Engineer: The target is prolyl endopeptidase from an unclassified Psychrobacter: MKFRYARHTNNLDTIIDFYQKIIGLEKLGGFKDHNGYDGVFLGFPDQDWHMEFTYSADKANHHPDRDDLIVFYLDIEEEIKTVIERAKQADILPITSQNPYWNENGIELTDPDGFGVILTVNSLK

The starting minibinder is: NFRRRWASLFGSREGYPIEYPSLIELARQYQRRIRQVALYYLKAVEEDGEGSPRAQRIRALLERRIRSFERFLREYGPEYLRELAQ

Folding the sequences together gives this model.
């Protein structure tokens, strides 16, 4: 099974910078002015999942809940520490998660559109 | 042929004027992931020793990422070598 997370954004460059430069995803492709949409694919070349972000003249109207989370399961703790340091250099600090489980089992960042992003190394239990 | 195989990873987007990374850029993406873990491994060996559980876990990850790059070279190697040779 393949997986795509697709979301519209009003700030395509800012979203790319967050997911690429802070989270550490790679740019796998993109498109410009295809039926009025610009888009990007982010992820890793050896994974069966990716994210798609789009921009157009029709603006996104996001109202994320505190429990609307994107969860990245990283392989080692060193990878989480590196993300935290990159975020700190960009003045993005971890926040306390609404669900107390994540305060014990990961860290939460807020992406530029207000969505929660969890970084963890634990398998689901 | 690479473009067709790469576009299939994004489903029905084969009809889009999609900008794709070159094989050189894809190889660099694999190499960045390997290099990052290699640096973590060297630091773990320095701090905890080569036989430590931490160093062994990171070494296992490094080996997995090297195998992923080997699969890339097996699948796209001839086309990749042609891009390098230009």
């Amino acid at each position: 099974m393949k997986f795509r997370y697709a979301r519209h954004t009003n700030n395509l460059d800012t979203i790319i910078d967050f997911y690429q430069k802070i989270i550490g995803l790679e740019k796998l492709g993109g498109f410009k002015d295809h039926n009025g949409y610009d888009g990007v694919f982010l992820g890793f070349p050896d994974q069966d999942w990716h994210m798609e972000f789009t921009y157009s003249a029709d603006k996104a109207n996001h109202h994320p809940d505190r429990d609307d989370l994107i969860v990245f399961y990283l392989d080692i703790e060193e990878e989480i520490k590196t993300v935290i340091e990159r975020a700190k250099q960009a003045d993005i600090l971890p926040i306390t998660s609404q669900n107390p489980y994540w305060n014990e089992n990961g860290i939460e960042l807020t992406d530029p559109d207000g969505f929660g992003v969890i970084l963890t190394v634990n398998s689901l239990k | 042929n690479f473009r067709r195989r790469w576009a299939s990873l994004f489903g029905s987007r084969e009809g889009y004027p999609i900008e794709y990374p070159s094989l050189i850029e894809l190889a660099r993406q694999y190499q960045r992931r390997i290099r990052q873990v290699a640096l973590y491994y060297l630091k773990a060996v320095e701090e905890d020793g080569e036989g430590s559980p931490r160093a062994q876990r990171i070494r296992a990850l490094l080996e997995r990422r090297i195998r992923s790059f080997e699969r890339f070279l097996r699948e796209y190697g001839p086309e990749y070598l042609r891009e390098l040779a230009q």

Analyst: All structures, and all verdicts on binding, are computed rather than measured.

Engineer: Binder L9 grazes target K2 and H50, E46 has no steady contact, and S68 hydrogen-bonds to target D46. Tighter or looser predicted binding after L9K+E46R+S68A?

Analyst: Neither, really, so the start remains the running best. K9 only brushes the target and R46 stays free. A68 rests against target D46 without the hydrogen bond, suggesting that bond is dispensable.

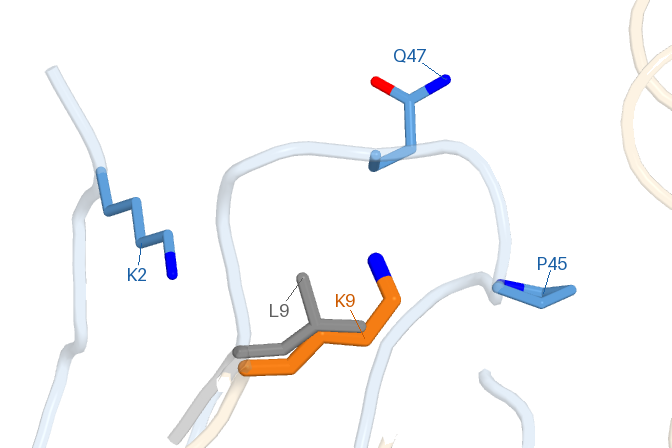
L9K near target K2, P45 and Q47, with the old side chain gray, the new orange and target residues blue. Throughout, dashed lines are the polar contacts of just the one model drawn; only those that persist from model to model count as bonds in the text.

Engineer: Would W6Y+Q29R+S68T be predicted to bind less well than the running best? Binder W6 lies against target L28 and P45 and hydrogen-bonds to L28's backbone. Q29 meets target E26 and K27, and S68 bonds to target D46.

Analyst: Yes, less well. R29 gains a salt bridge to target E26, but Y6 hardly reaches its partners, and both it and T68 lose their hydrogen bonds. Tryptophan's larger ring may fit better.

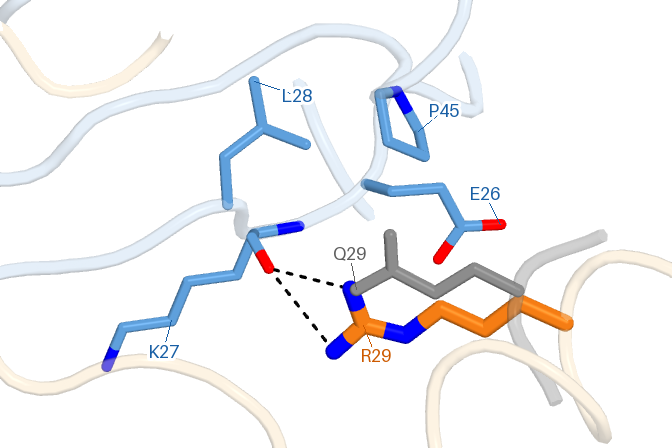
Q29R near target E26, K27, L28 and P45.

Engineer: Is S8R+L9K+Y40F tolerated without loss of predicted affinity? Binder S8 and L9 skim target K2, while Y40 sits against target I76 and E78 and hydrogen-bonds to T82.

Analyst: Yes, and predicted affinity even improves, making this the running best. R8's backbone bonds to target K2, and K9 to target Q47's backbone. F40 keeps the ring contacts without the hydroxyl's bond. The new bonds may help, but no replacement is isolated.

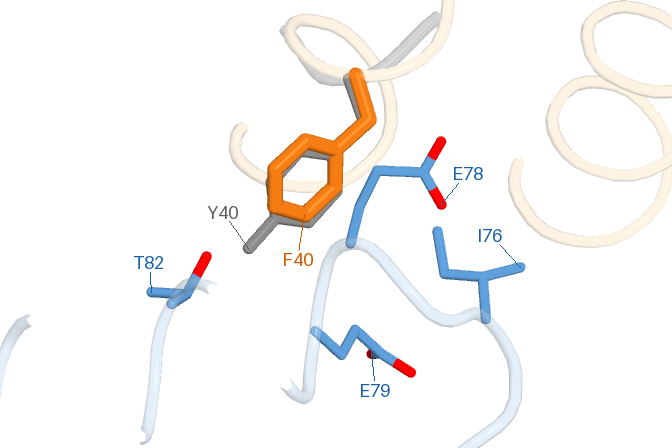
Y40F near target I76, E78, E79 and T82.

Engineer: Say we engineer in R33L+I58F+R64N. These binder positions touch target F44, I76 and, faintly, D75, respectively. Gain, loss, or no real change?

Analyst: A predicted loss. L33 touches target F44 and P45, F58 stays on target I76, and N64 is unengaged. Removing two arginines near an acidic surface may weaken attraction.

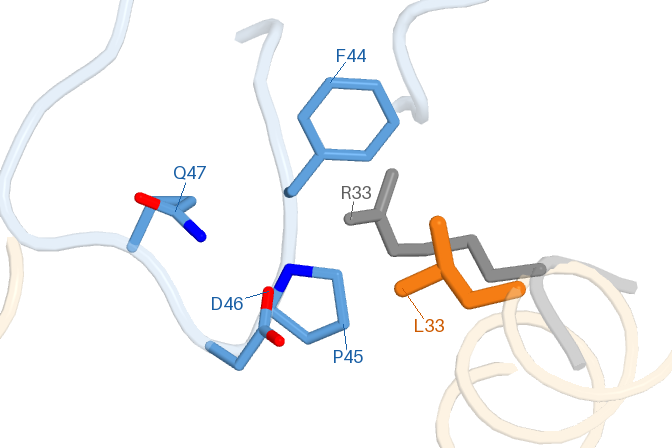
R33L near target F44, P45, D46 and Q47.

Engineer: Tighter or looser predicted binding after E19D+Q29M+Y30H? Binder E19 pairs backbones with target G30, Q29 meets target E26 and K27, and Y30 covers target P45 and D46.

Analyst: Neither, by prediction, so the running best stands. D19 keeps the backbone bond, which needs no particular side chain. M29 trades the bond to target K27 for contact with P45, while H30 lets go of target D46.

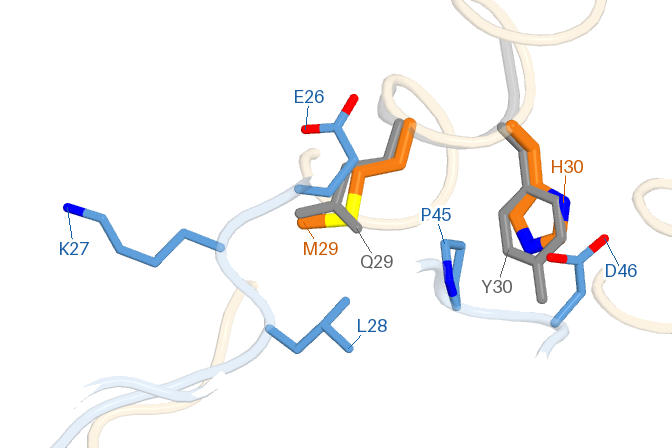
Q29M+Y30H near target E26, K27, P45 and D46.

Engineer: Would F2A+F10L+Y30H be expected to bind less well? Binder F2 has no steady partner, and Y30 covers target P45 and D46. F10 nestles against target L28, F41 and H50, its backbone bonding to target R4.

Analyst: No, about as well in the predictions, and it is not kept. A2 stays free, H30 holds both partners, and L10 loses only target F41. Position 10 apparently needs no aromatic ring.

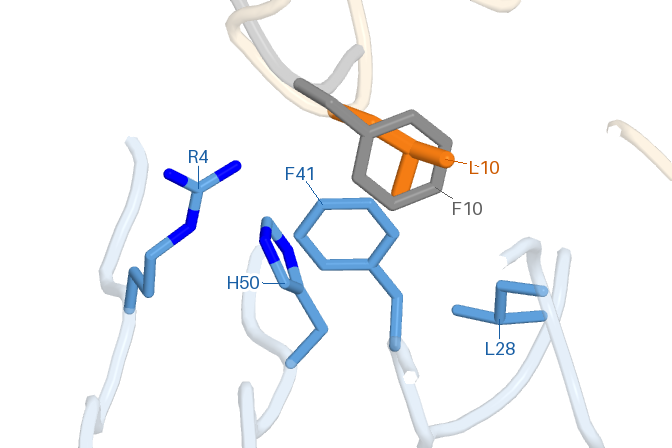
F10L near target R4, L28, F41 and H50.

Engineer: Is Y16M+Q29P+S68R tolerated? Binder Y16 leans on target H34, Q29 hydrogen-bonds to target K27's backbone, and S68 to target D46.

Analyst: No, predicted affinity is lost. M16 adds target F31 and R68 forms a salt bridge to target D46, but the bonds to target K27 and K2 disappear. Proline lacks a backbone amide hydrogen and may disturb the binder's second helix.

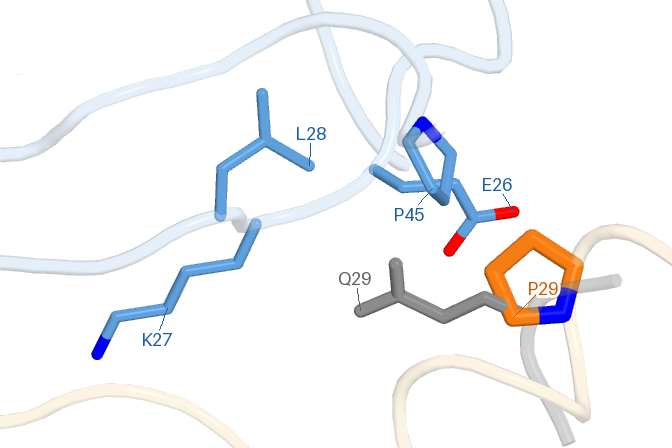
Q29P near target E26, K27, L28 and P45.

Engineer: Say we make P21I+Y30R+R32Q. Binder P21 touches target L28, Y30 covers target P45 and D46, and R32 pairs with target E26. Gain, loss, or no real change?

Analyst: A large predicted loss. I21 adds a backbone bond to target L28, and R30 a salt bridge to target D46. However, R30 leaves target P45 and Q32 abandons target E26, which may outweigh those additions.

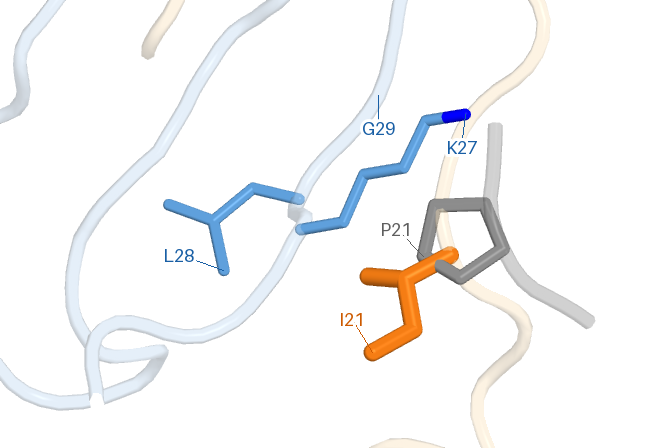
P21I near target K27, L28 and G29.

Engineer: Tighter or looser predicted binding after Y16F+R65L+S68D? Binder Y16 touches target H34, R65 forms salt bridges with target D75 and E79, and S68 bonds to target D46.

Analyst: Far looser, as modelled. F16 keeps its contact, but L65 loses the bridges and D68 puts negative charge beside target D46. Both changes probably suit this acidic surface poorly.

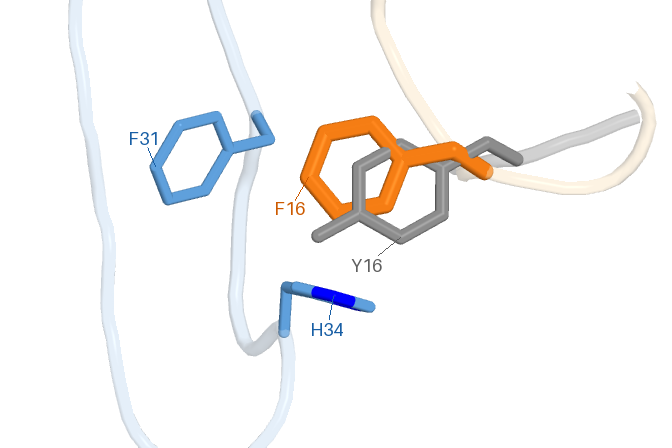
Y16F near target F31 and H34.

Engineer: Would Q29R+F40Y+R54E be expected to bind less well? Binder Q29 meets target E26 and K27, F40 lies on target I76 and E78, and R54 pairs with that same E78.

Analyst: Yes, much less well by prediction. R29 bridges to target E26 as binder R32 loses that pairing, and Y40 regains its bond to target T82. E54 now faces target E78, so attraction turned to repulsion is a likely cause.

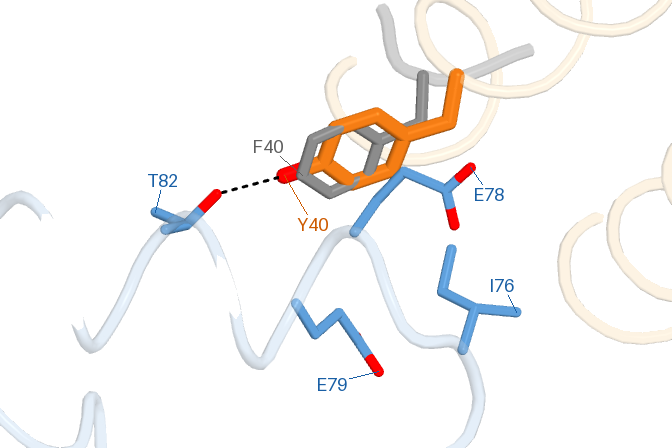
F40Y near target I76, E78, E79 and T82.

Engineer: Is F10L+Y16D+Q29M tolerated? Binder F10 sits against target L28, F41 and H50, Y16 against target H34, and Q29 meets target E26 and K27.

Analyst: Yes, and computed affinity improves, so this becomes the running best. L10 keeps those partners, D16 disengages, and M29 spans target E26 and P45. Binder F40 also reaches target E79. F10L and Q29M each appear in earlier neutral designs, and the contacts do not clearly explain the gain.

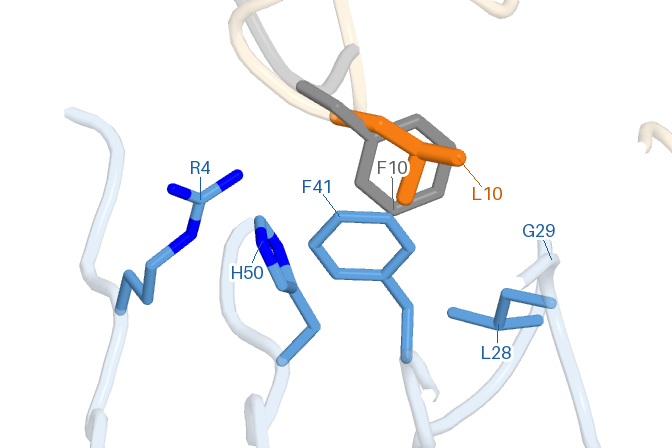
F10L near target R4, L28, F41 and H50.

Engineer: Say we introduce M29P+F40L+S68G. Binder M29 spans target E26 and P45, F40 covers target I76, E78 and E79, and S68 bonds to target D46. Gain, loss, or no real change?

Analyst: A large computed loss. P29 keeps its partners, but L40 retains only target E78 and G68 detaches. Reduced packing may contribute, and proline and glycine may destabilize their helices.

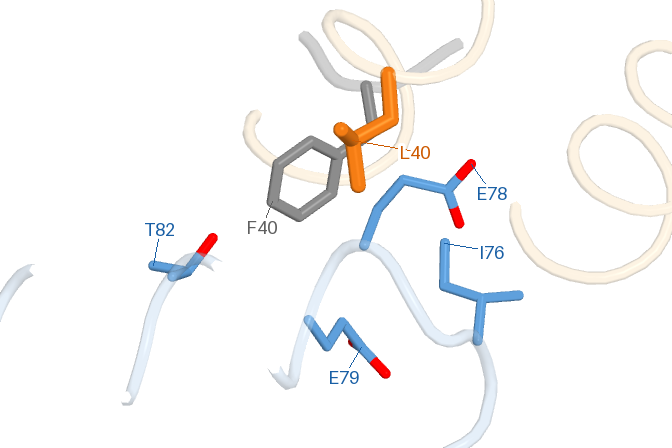
F40L near target I76, E78, E79 and T82.

Engineer: Tighter or looser modelled binding after G15D+R28E+E50A? None of these binder residues has a lasting target contact.

Analyst: Neither, really, in the predictions, and the running best stays. The new residues also remain unengaged, probably why their charges matter little.

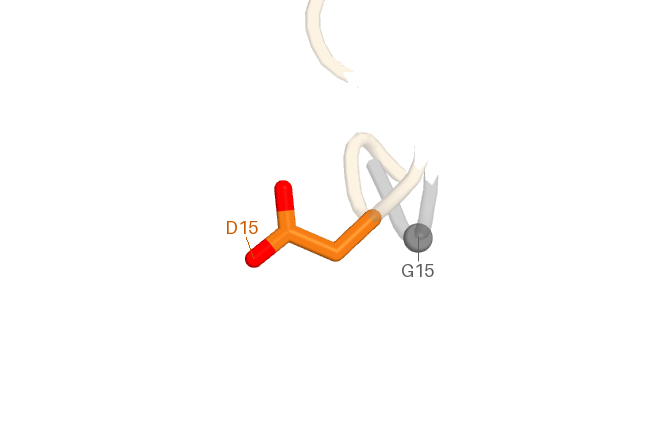
G15D, with no target residue close enough to draw.

Engineer: Would R8A+K9E+Y30S be expected to bind less well? Binder R8's backbone bonds to target K2, K9 bonds to the backbones of target F44 and Q47, and Y30 covers target P45 and D46.

Analyst: Yes, predicted binding is far weaker. A8 and S30 lose contact, while E9 turns to a salt bridge with target K2. Glutamate cannot donate lysine's side-chain hydrogen bonds, and serine covers much less than a ring. Either could matter.

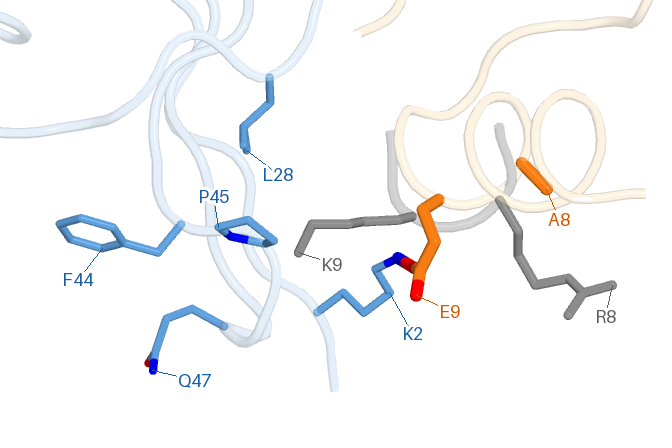
R8A+K9E near target K2, F44, P45 and Q47.

Engineer: Is L10N+L26Q+Y30F tolerated? Binder L10 nestles against target L28, F41 and H50, while L26 and Y30 both touch target P45.

Analyst: No, modelled affinity falls. F30 preserves its contacts, but Q26 only grazes target P45. N10 hydrogen-bonds to target H50 while leaving L28 and F41, and binder W6 loses its bond to target L28. These nonpolar patches probably prefer leucine to polar amides.

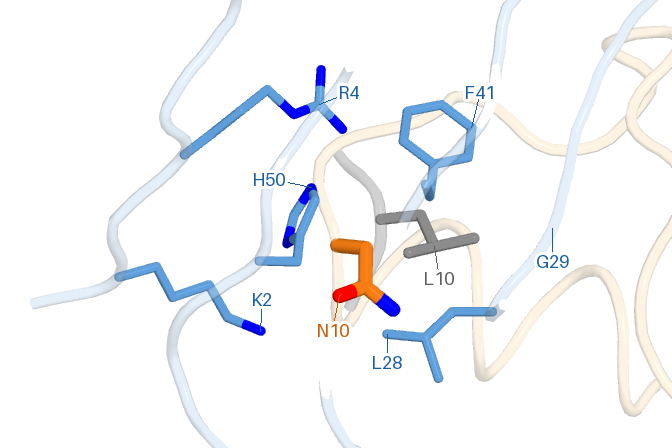
L10N near target R4, L28, F41 and H50.

Engineer: Say we make R8A+E19D+R57K. Binder R8 and E19 bond through their backbones to target K2 and G30, respectively, and R57 is free. Gain, loss, or no real change?

Analyst: No real change is predicted, so it is not kept. K57 brushes target D75 and I76. A8 and D19 retain the backbone bonds, suggesting those side chains are secondary.

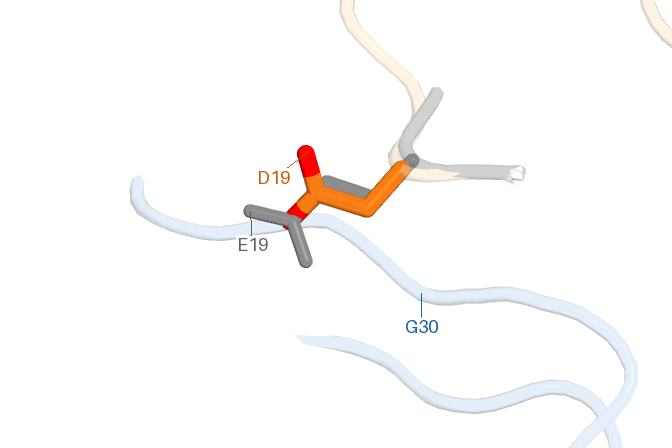
E19D near target G30.

Engineer: Which design is best overall?

Analyst: The one carrying S8R+L9K+F10L+Y16D+Q29M+Y40F, predicted to bind better than the start, with a confidently modelled interface: NFRRRWARKLGSREGDPIEYPSLIELARMYQRRIRQVALFYLKAVEEDGEGSPRAQRIRALLERRIRSFERFLREYGPEYLRELAQ

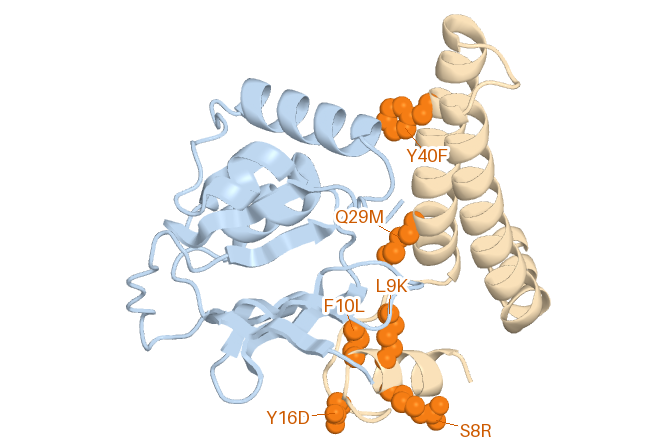
The whole final complex, target pale blue and binder pale orange, with side chains that differ from the start as orange spheres.

Engineer: What does this target want from a binder?

Analyst: Replacements come in groups, so individual roles are inferred. Around target L28, F41 and P45, the predictions favor nonpolar coverage: binder tryptophan at 6, leucine or phenylalanine at 10, leucine at 26, and a ring at 30. They also favor binder F40 against target I76, and K9 donating hydrogen bonds to the target's backbone.

Opposite target E26, E78 and D75/E79, they favor binder arginines at 32, 54 and 65, respectively. Binder position 29 accepts methionine or glutamine, and 68 serine or alanine, while 8 and 19 bond through the backbone and allow some variety.

The predictions argue against acidic residues at binder 54 or 68, proline or glycine within the contacting helices, and giving up nonpolar packing for a new polar bond.